Q: Which surface of the target does this binder cover?

A: The target is a type II toxin-antitoxin system PemK/MazF family toxin from Erysipelotrichaceae, possibly just one domain of it. The 90-residue minibinder covers a helix with exposed aromatic and charged side chains, plus a neighboring strand and its loops. Every structure and outcome here is computed, so real binding may differ.

Q: The target sequence is MKVEKGQVVYLKTENKNGKGHIQMGRRPFLVVSNDIGNRFSEFAMVVPLTTKLKKLSQPTHVVIDYNNSMVICEQIFTIRQSDIVKIECKISEFQMKFVDECLKNALGVV

The starting binder, our first incumbent, is QLSEREERELEAPRELLAEARELARELRKYRFRNKRSGDYFKVEAVIFLMPGGSDDISSARPYVILSDEEGDLYRYSLETFRKEFERIGQ

Predicted starting complex, target first:
């Protein structure tokens, strides 16, 4: 399964009770890695989404049009694409531009 | 070299995001009541959306995200919000 930048995904989690059991995680993530990397690497970079709209003044937080979710751009994770169990949707390129600004703020780049 | 128009297009997401944050900061000073239901709401955030999936950033419109007393979230265009909600104190 190959992801695209701007996709909302769910990841498999470690099963607390079972060895080798795969469960879908409860938290959605947004794919923020570029599509060249997404196409040719076994990895992708993601940030978590939350409906808890707190600390919205932080320059690394932005609400997007997916369940009125806040993107937590300072929490950047590298994951294996094989750990993605569901692709929920893809946010618009317009909304992704706001996320890109917040990622720049998180990384201290222009 | 980028043209002046291309530079504005690259800066527009930053400018809209700053505008959204400033409007949200202002609106969060107050509480609101829905004129029809009488229920109380607070503004949580402002976001910009493109109507009909347009790719023209100049057509972006602001929406407000509201929460009721139970914490449930609702979304209205700013235009609809100003029409259907009234500001109450503080």
């Amino acid at each position: 399964m190959k992801v695209e930048k701007g996709q909302v995904v769910y990841l498999k989690t470690e099963n607390k009770n079972g060895k080798g059991h795969i469960q879908m995680g409860r938290r959605p993530f947004l794919v923020v890695s570029n599509d060249i990397g997404n196409r040719f690497s076994e990895f992708a970079m993601v940030v978590p989404l939350t409906t808890k709209l707190k600390k919205l003044s932080q320059p690394t937080h932005v609400v997007i049009d997916y369940n009125n979710s806040m993107v937590i751009c300072e929490q950047i994770f590298t994951i294996r694409q094989s750990d993605i169990v569901k692709i929920e949707c893809k946010i618009s390129e317009f909304q992704m531009k706001f996320v890109d600004e917040c990622l720049k703020n998180a990384l201290g780049v222009v | 070299q980028l043209s002046e128009r291309e530079e504005r297009e690259l800066e527009a997401p930053r400018e809209l995001l700053a505008e959204a944050r400033e409007l949200a900061r202002e609106l969060r000073k107050y509480r609101f009541r829905n004129k029809r239901s009488g229920d109380y709401f607070k503004v949580e955030a402002v976001i910009f959306l493109m109507p009909g999936g347009s790719d023209d950033i100049s057509s972006a419109r602001p929406y407000v995200i509201l929460s009721d007393e139970e914490g449930d979230l609702y979304r209205y265009s700013l235009e609809t919000f100003r029409k259907e909600f009234e500001r109450i104190g503080q």

How do they meet?

A: The binder's first helix lies against target Phe94, Lys97, Phe98 and Glu101, and reaches the backbone around Pro59. Its second strand runs past target Val63 and Asp65, while binder Phe48, Met50, Ile57 and Ala60 gather around target Phe94.

Q: Could L16I+I47E+R75Q weaken the interaction with the target?

A: Yes, it is predicted to weaken it greatly. Binder Leu16 rests on target Phe94 and Phe98, Ile47 on Val63, and Arg75 forms a salt bridge with Asp65. The variant has no reliable placement, so its new contacts are unknown. A charge beside nonpolar Val63 is one plausible cost.

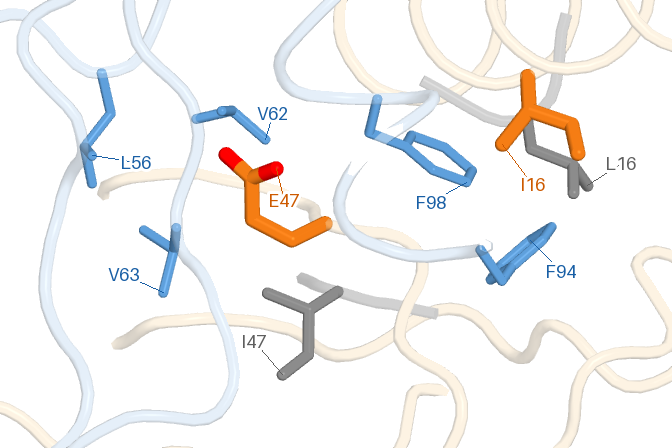
L16I and I47E near target Val63, Phe94 and Phe98, with old side chains gray, new ones orange and target residues blue. The close-ups each come from a single predicted structure, whose polar contacts are dashed; the description keeps to bonds found in a majority of the models.

Q: L10I+F48Q+A60W: keep or toss, binding-wise?

A: Toss; predicted binding is far worse, and no clear pose emerges. Binder Leu10 only grazes target Glu101, but Phe48 meets Phe94 and Phe98, and its backbone hydrogen-bonds to Gln95. Glutamine gives up that aromatic surface, while tryptophan may not fit where little Ala60 touches Phe94.

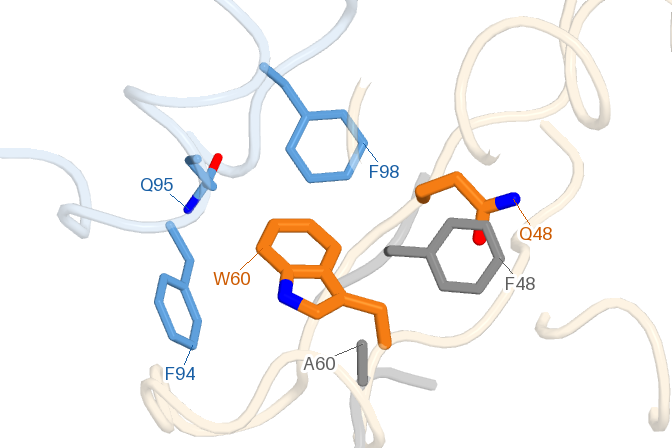
F48Q and A60W beside target Phe94, Gln95 and Phe98.

Q: Is R21Y+R28K+I47V predicted to strengthen or weaken binding?

A: To weaken it sharply. Binder Arg21 hydrogen-bonds to the backbone of target Pro59 and His61, Arg28 brushes Leu56, and Ile47 covers Val63. Valine offers less nonpolar surface and tyrosine fewer hydrogen-bond donors, but without a trustworthy pose the cause stays open.

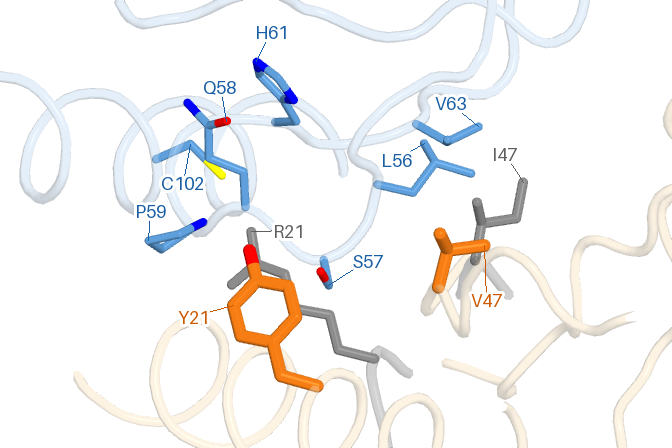
R21Y and I47V with target Pro59, His61 and Val63.

Q: Does L49E+M50L+Y74F undermine what the incumbent does well?

A: Yes, badly, according to the predictions. Binder Leu49 lies against target Asp65, and glutamate there brings like charges together, the likeliest problem. Leu50 keeps methionine's contact with target Phe94, and binder position 74 has no lasting target contact with either ring.

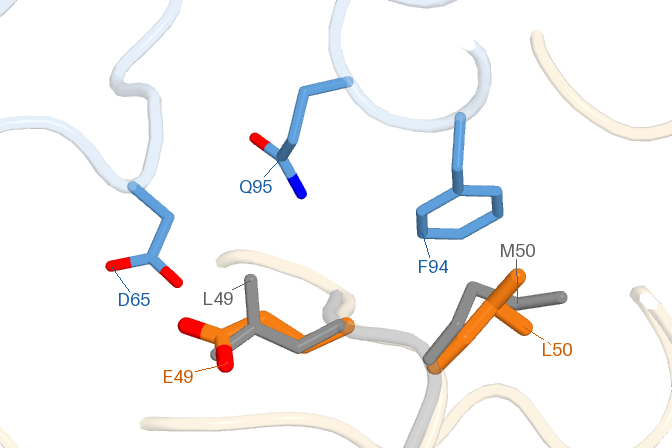
L49E and M50L near target Asp65 and Phe94.

Q: Tell me whether P13L+I57D+R75Y leaves binding better or worse.

A: Much worse in the prediction, with no dependable pose. Binder Pro13 sits on target Lys97 and Phe98, and Ile57 on Phe94. Aspartate is a poor partner for that aromatic ring, and tyrosine cannot replace Arg75's salt bridge to target Asp65. Any of the mutations could contribute.

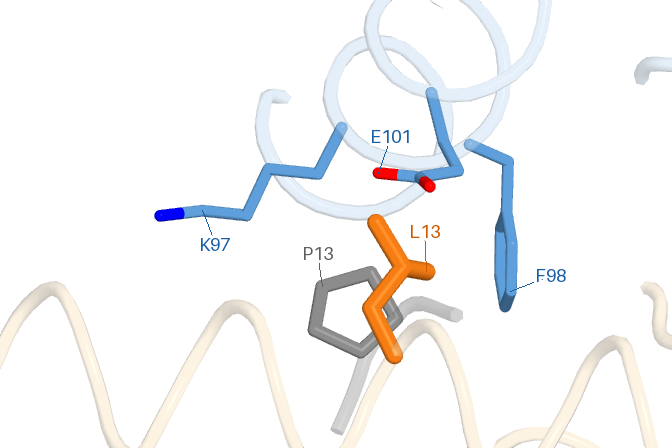
P13L beside target Lys97, Phe98 and Glu101.

Q: Could L16F+I47A+I57A weaken the interaction?

A: Yes, a large loss is expected, and the binder's placement becomes uncertain. The alanines strip away carbon that covers target Val63 and Phe94, which may outweigh anything a ring at binder position 16 offers Phe94 and Phe98.

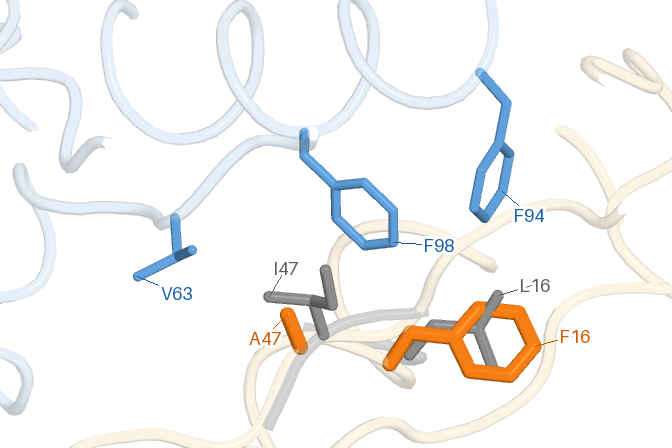
L16F and I47A with target Val63, Phe94 and Phe98.

Q: R28F+I47V+R75Q: keep or toss?

A: Toss; modelled binding falls steeply, leaving no credible pose. Binder Arg28 is marginal at target Leu56, whereas the other mutations trim the side chain on Val63 and remove the charge paired with Asp65. Both have appeared in losing designs before, though never alone.

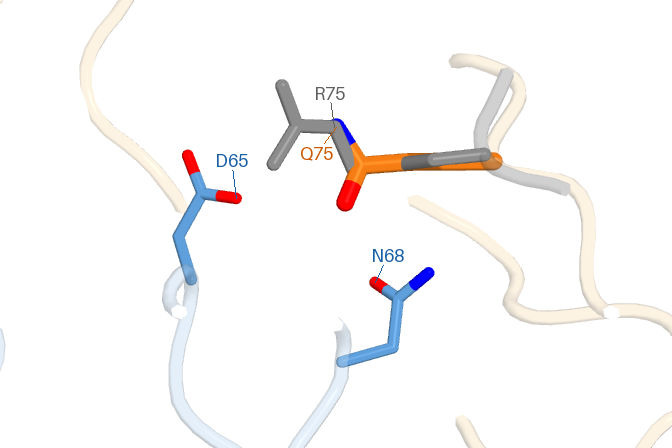
R75Q near target Asp65 and Asn68.

Q: Is R14F+L73Y+R75N predicted to strengthen or weaken binding?

A: To weaken it greatly. Binder Arg14 and Arg75 form salt bridges with target Glu101 and Asp65, and neither replacement can. Tyrosine also adds bulk where Leu73 meets target Leu53. Removing Arg14 would relieve its closeness to positive target Lys104, but the pose is too uncertain to show any benefit.

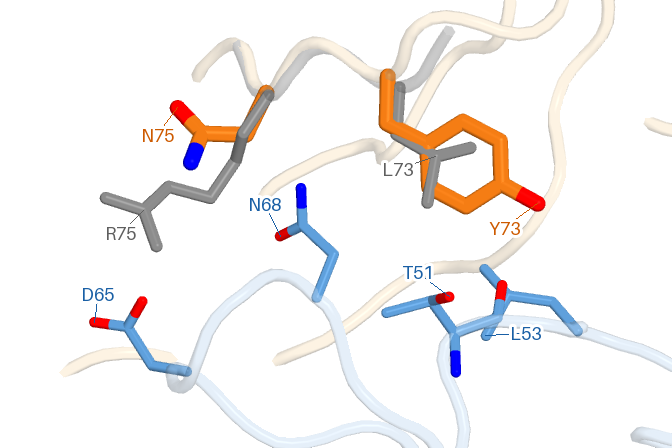
L73Y and R75N, overlaid on the incumbent's pose, near target Thr51, Leu53, Asp65 and Asn68.

Q: Does P13I+L16Y+I47L undermine the incumbent's strengths?

A: No, it builds on them: predicted binding improves, and this becomes the incumbent. Binder Ile13 keeps proline's contacts with target Lys97 and Phe98 and adds Phe94. Tyr16 stays on both phenylalanines. Leu47 extends from target Val63 to Ile64 and Asp65.

Elsewhere, binder Leu10 gains target Glu101 and Leu73 gains Asn68, while Leu17 loses Val62 and Phe48 loses Phe98. Broader coverage of the target's helix and strand probably explains the gain, but the mutations share the credit.

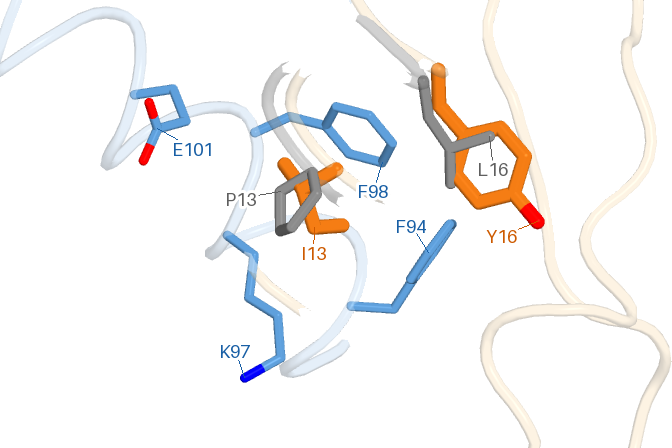
P13I and L16Y against target Phe94, Lys97 and Phe98.

Q: Tell me whether Y16F+E44A+L73A binds better or worse than this new incumbent.

A: Worse, by prediction. Binder Phe16 still meets both target phenylalanines, and Leu17 regains Val62. However, Glu44 and Leu73 both lean on target Leu53; Ala44 only skims it, and Ala73 retains just a faint touch on Asn68. Uncovering Leu53 may be the cost, though the lost tyrosine hydroxyl could also matter.

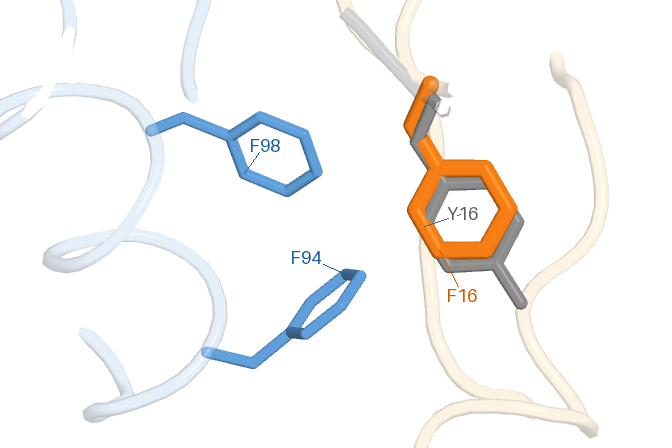
Y16F beside target Phe94 and Phe98.

Q: Could L17M+Y63H+I65V weaken the interaction?

A: Unlikely; it is predicted to strengthen it, and all these mutations carry forward. Binder Met17 keeps leucine's contact with target Phe98 and also reaches Glu101. Val65 keeps target Asn68 but lets go of Leu53, and binder position 63 stays without a regular target partner.

Binder Arg75 trades its salt bridge for close contact with target Asp65 and hydrogen bonds to that residue's backbone and to Asn68. Either this rearrangement or methionine's flexible reach could account for the gain.

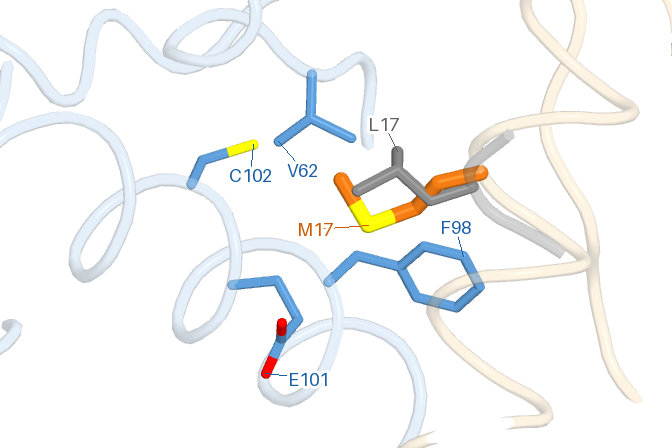
L17M near target Phe98 and Glu101.

Q: E9K+Y16T+A45M: keep or toss?

A: Toss; predicted binding is far poorer, with no settled pose. Binder Glu9 hardly reaches target Lys97, but lysine would put like charges near each other. Threonine removes Tyr16's ring from the target phenylalanines, and methionine may crowd the spot where Ala45 meets Val63.

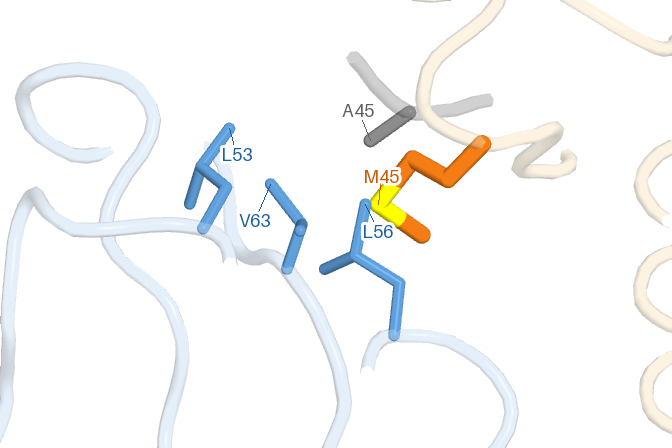
A45M with target Leu53, Leu56 and Val63.

Q: Is E44V+S58A+R87Q predicted to strengthen or weaken binding?

A: Neither; it stays about the same, so the incumbent remains. Binder Val44 only brushes target Leu53 and Leu56, and Leu73 loses its contact with Thr51. Binder positions 58 and 87 have no persistent target contacts before or after. Glu44's hold on Leu53 therefore looks dispensable.

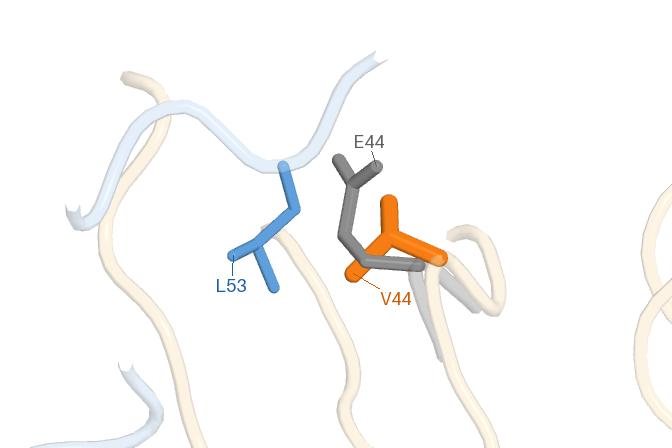
E44V beside target Leu53.

Q: Does E9M+A45F+L47M undermine the incumbent?

A: Yes, severely, in the model. Yet binder Met9 now lies on target Lys97, Phe45 adds Leu53 and Leu56 to Val63, Met47 keeps leucine's partners, and Arg75 recovers its salt bridge. Meanwhile binder Leu10 loses target Glu101, Val65 loses Asn68 and Leu73 loses Thr51. The bulky ring may shift the binder, although the contacts do not fully explain so large a drop.

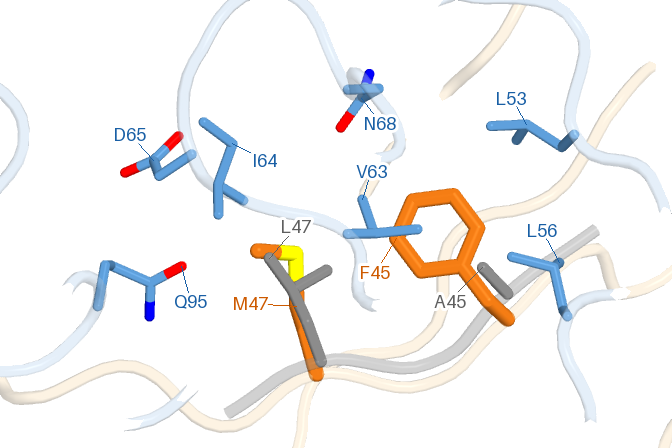
L47M and A45F near target Leu53, Leu56, Val63, Ile64 and Asp65.

Q: Tell me whether I13L+L47F+L73M leaves binding better or worse.

A: Far worse as computed, and the pose is unresolved. Binder Ile13 fits against target Phe94, Lys97 and Phe98, Leu47 along Val63 to Asp65, and Leu73 against Thr51, Leu53 and Asn68. Every replacement is still hydrophobic, which suggests that shape matters in at least one of these places.

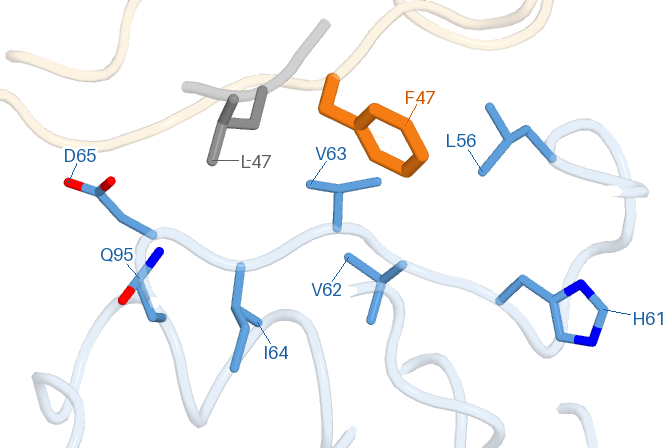
L47F beside target Val63, Ile64 and Asp65.

Q: Could L10R+I13A+E44Y weaken the interaction?

A: Yes, it is expected to weaken it heavily, and no convincing complex forms. Alanine removes most of binder Ile13's surface against the target helix. Arginine replaces Leu10 near target Glu101, with positive Lys104 also in the area, and tyrosine enlarges the side chain on Leu53. Their effects cannot be separated.

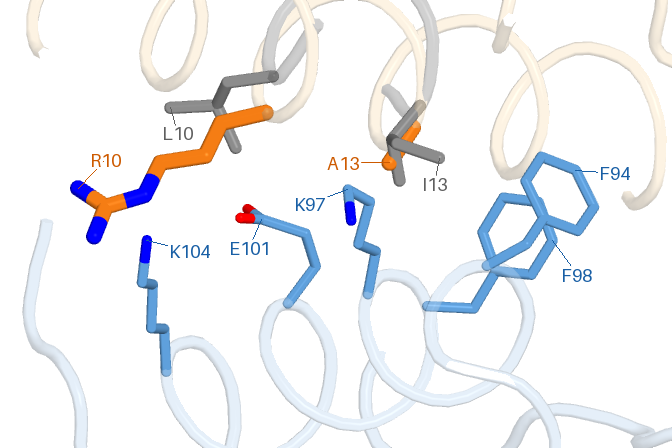
I13A and L10R with target Phe94, Lys97, Phe98, Glu101 and Lys104.

Q: Y16L+R21Y+L73D: keep or toss?

A: Toss; predicted binding drops a long way. Binder Leu16 still touches both target phenylalanines. Tyr21 keeps arginine's hydrogen bond to the target His61 backbone but loses the one to Gln58. Asp73 abandons target Leu53 and scarcely reaches Thr51 or Asn68, and binder Arg75 comes away from Asp65. A short acid replacing a hydrophobic contact is a likely contributor.

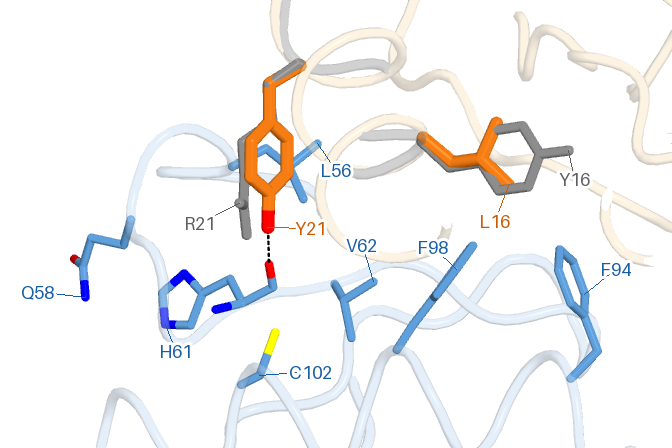
R21Y and Y16L near target Gln58, His61, Phe94 and Phe98.

Q: Is R21Y+E22A+E44K predicted to strengthen or weaken binding?

A: Neither; it is about level, and the incumbent stays. Binder Tyr21 gives up arginine's backbone hydrogen bonds and rests on target Ser57. Lys44 meets Leu53 as glutamate does, despite the reversed charge, and binder position 22 makes no sustained target contact. R21Y is tolerable here, which suggests that its companions drive its earlier losses.

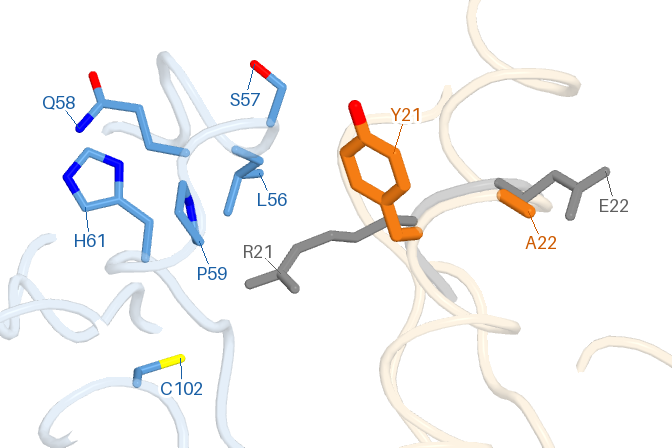
R21Y and E22A, shown with target Ser57, Gln58 and His61.

Q: Does Y16F+L49E+A60I undermine the incumbent?

A: Yes, the predicted loss is large. Binder Glu49 again brings a negative charge to target Asp65. Phe16 keeps target Phe98 but loses Phe94. Ile60 touches Phe94 as alanine does, while binder Ile57 loses it. Repulsion and a disturbed fit around Phe94 are both plausible causes.

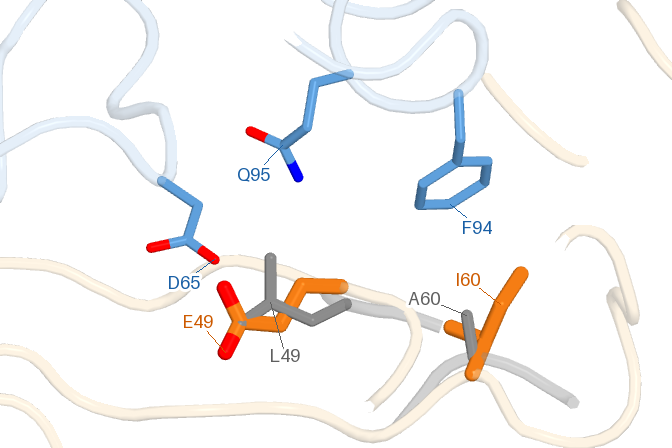
L49E and A60I near target Asp65 and Phe94.

Q: Which design comes out best overall?

A: The one carrying P13I+L16Y+L17M+I47L+Y63H+I65V. It has a confidently modelled interface and is predicted to bind far better than the start.

Its sequence is QLSEREERELEAIREYMAEARELARELRKYRFRNKRSGDYFKVEAVLFLMPGGSDDISSARPHVVLSDEEGDLYRYSLETFRKEFERIGQ

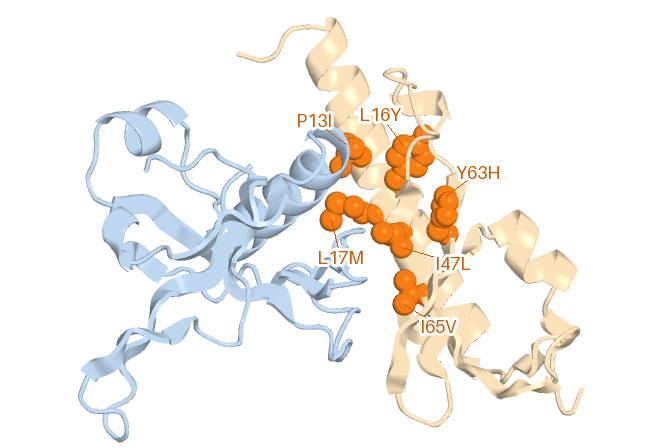
The final complex, with the target pale blue, the binder pale orange and side chains that differ from the start as orange spheres.

Q: What does this target want from a binder?

A: The predictions favor close, largely nonpolar coverage of target Phe94 and Phe98. Binder Ile13, Tyr16 and Met17 supply it from the helix, with Phe48, Met50, Ile57 and a small Ala60 around Phe94. Along the target's Val63 to Asp65 stretch, they favor alanine at binder position 45 and leucines at 47 and 49. Binder Leu73 covers target Thr51, Leu53 and Asn68.

For polar contacts, they favor keeping binder Arg14 paired with target Glu101, and Arg75 hydrogen-bonded to the Asp65 backbone and Asn68. Binder positions 21 and 44 allow some variety, as do 22, 58 and 87, which lack lasting target contacts.

They disfavor acids at binder positions 47, 49, 57 and 73, extra bulk at 45 and 60, and much smaller side chains at 13, 16, 47 and 73. Because the mutations always come in groups, each of these preferences remains an inference.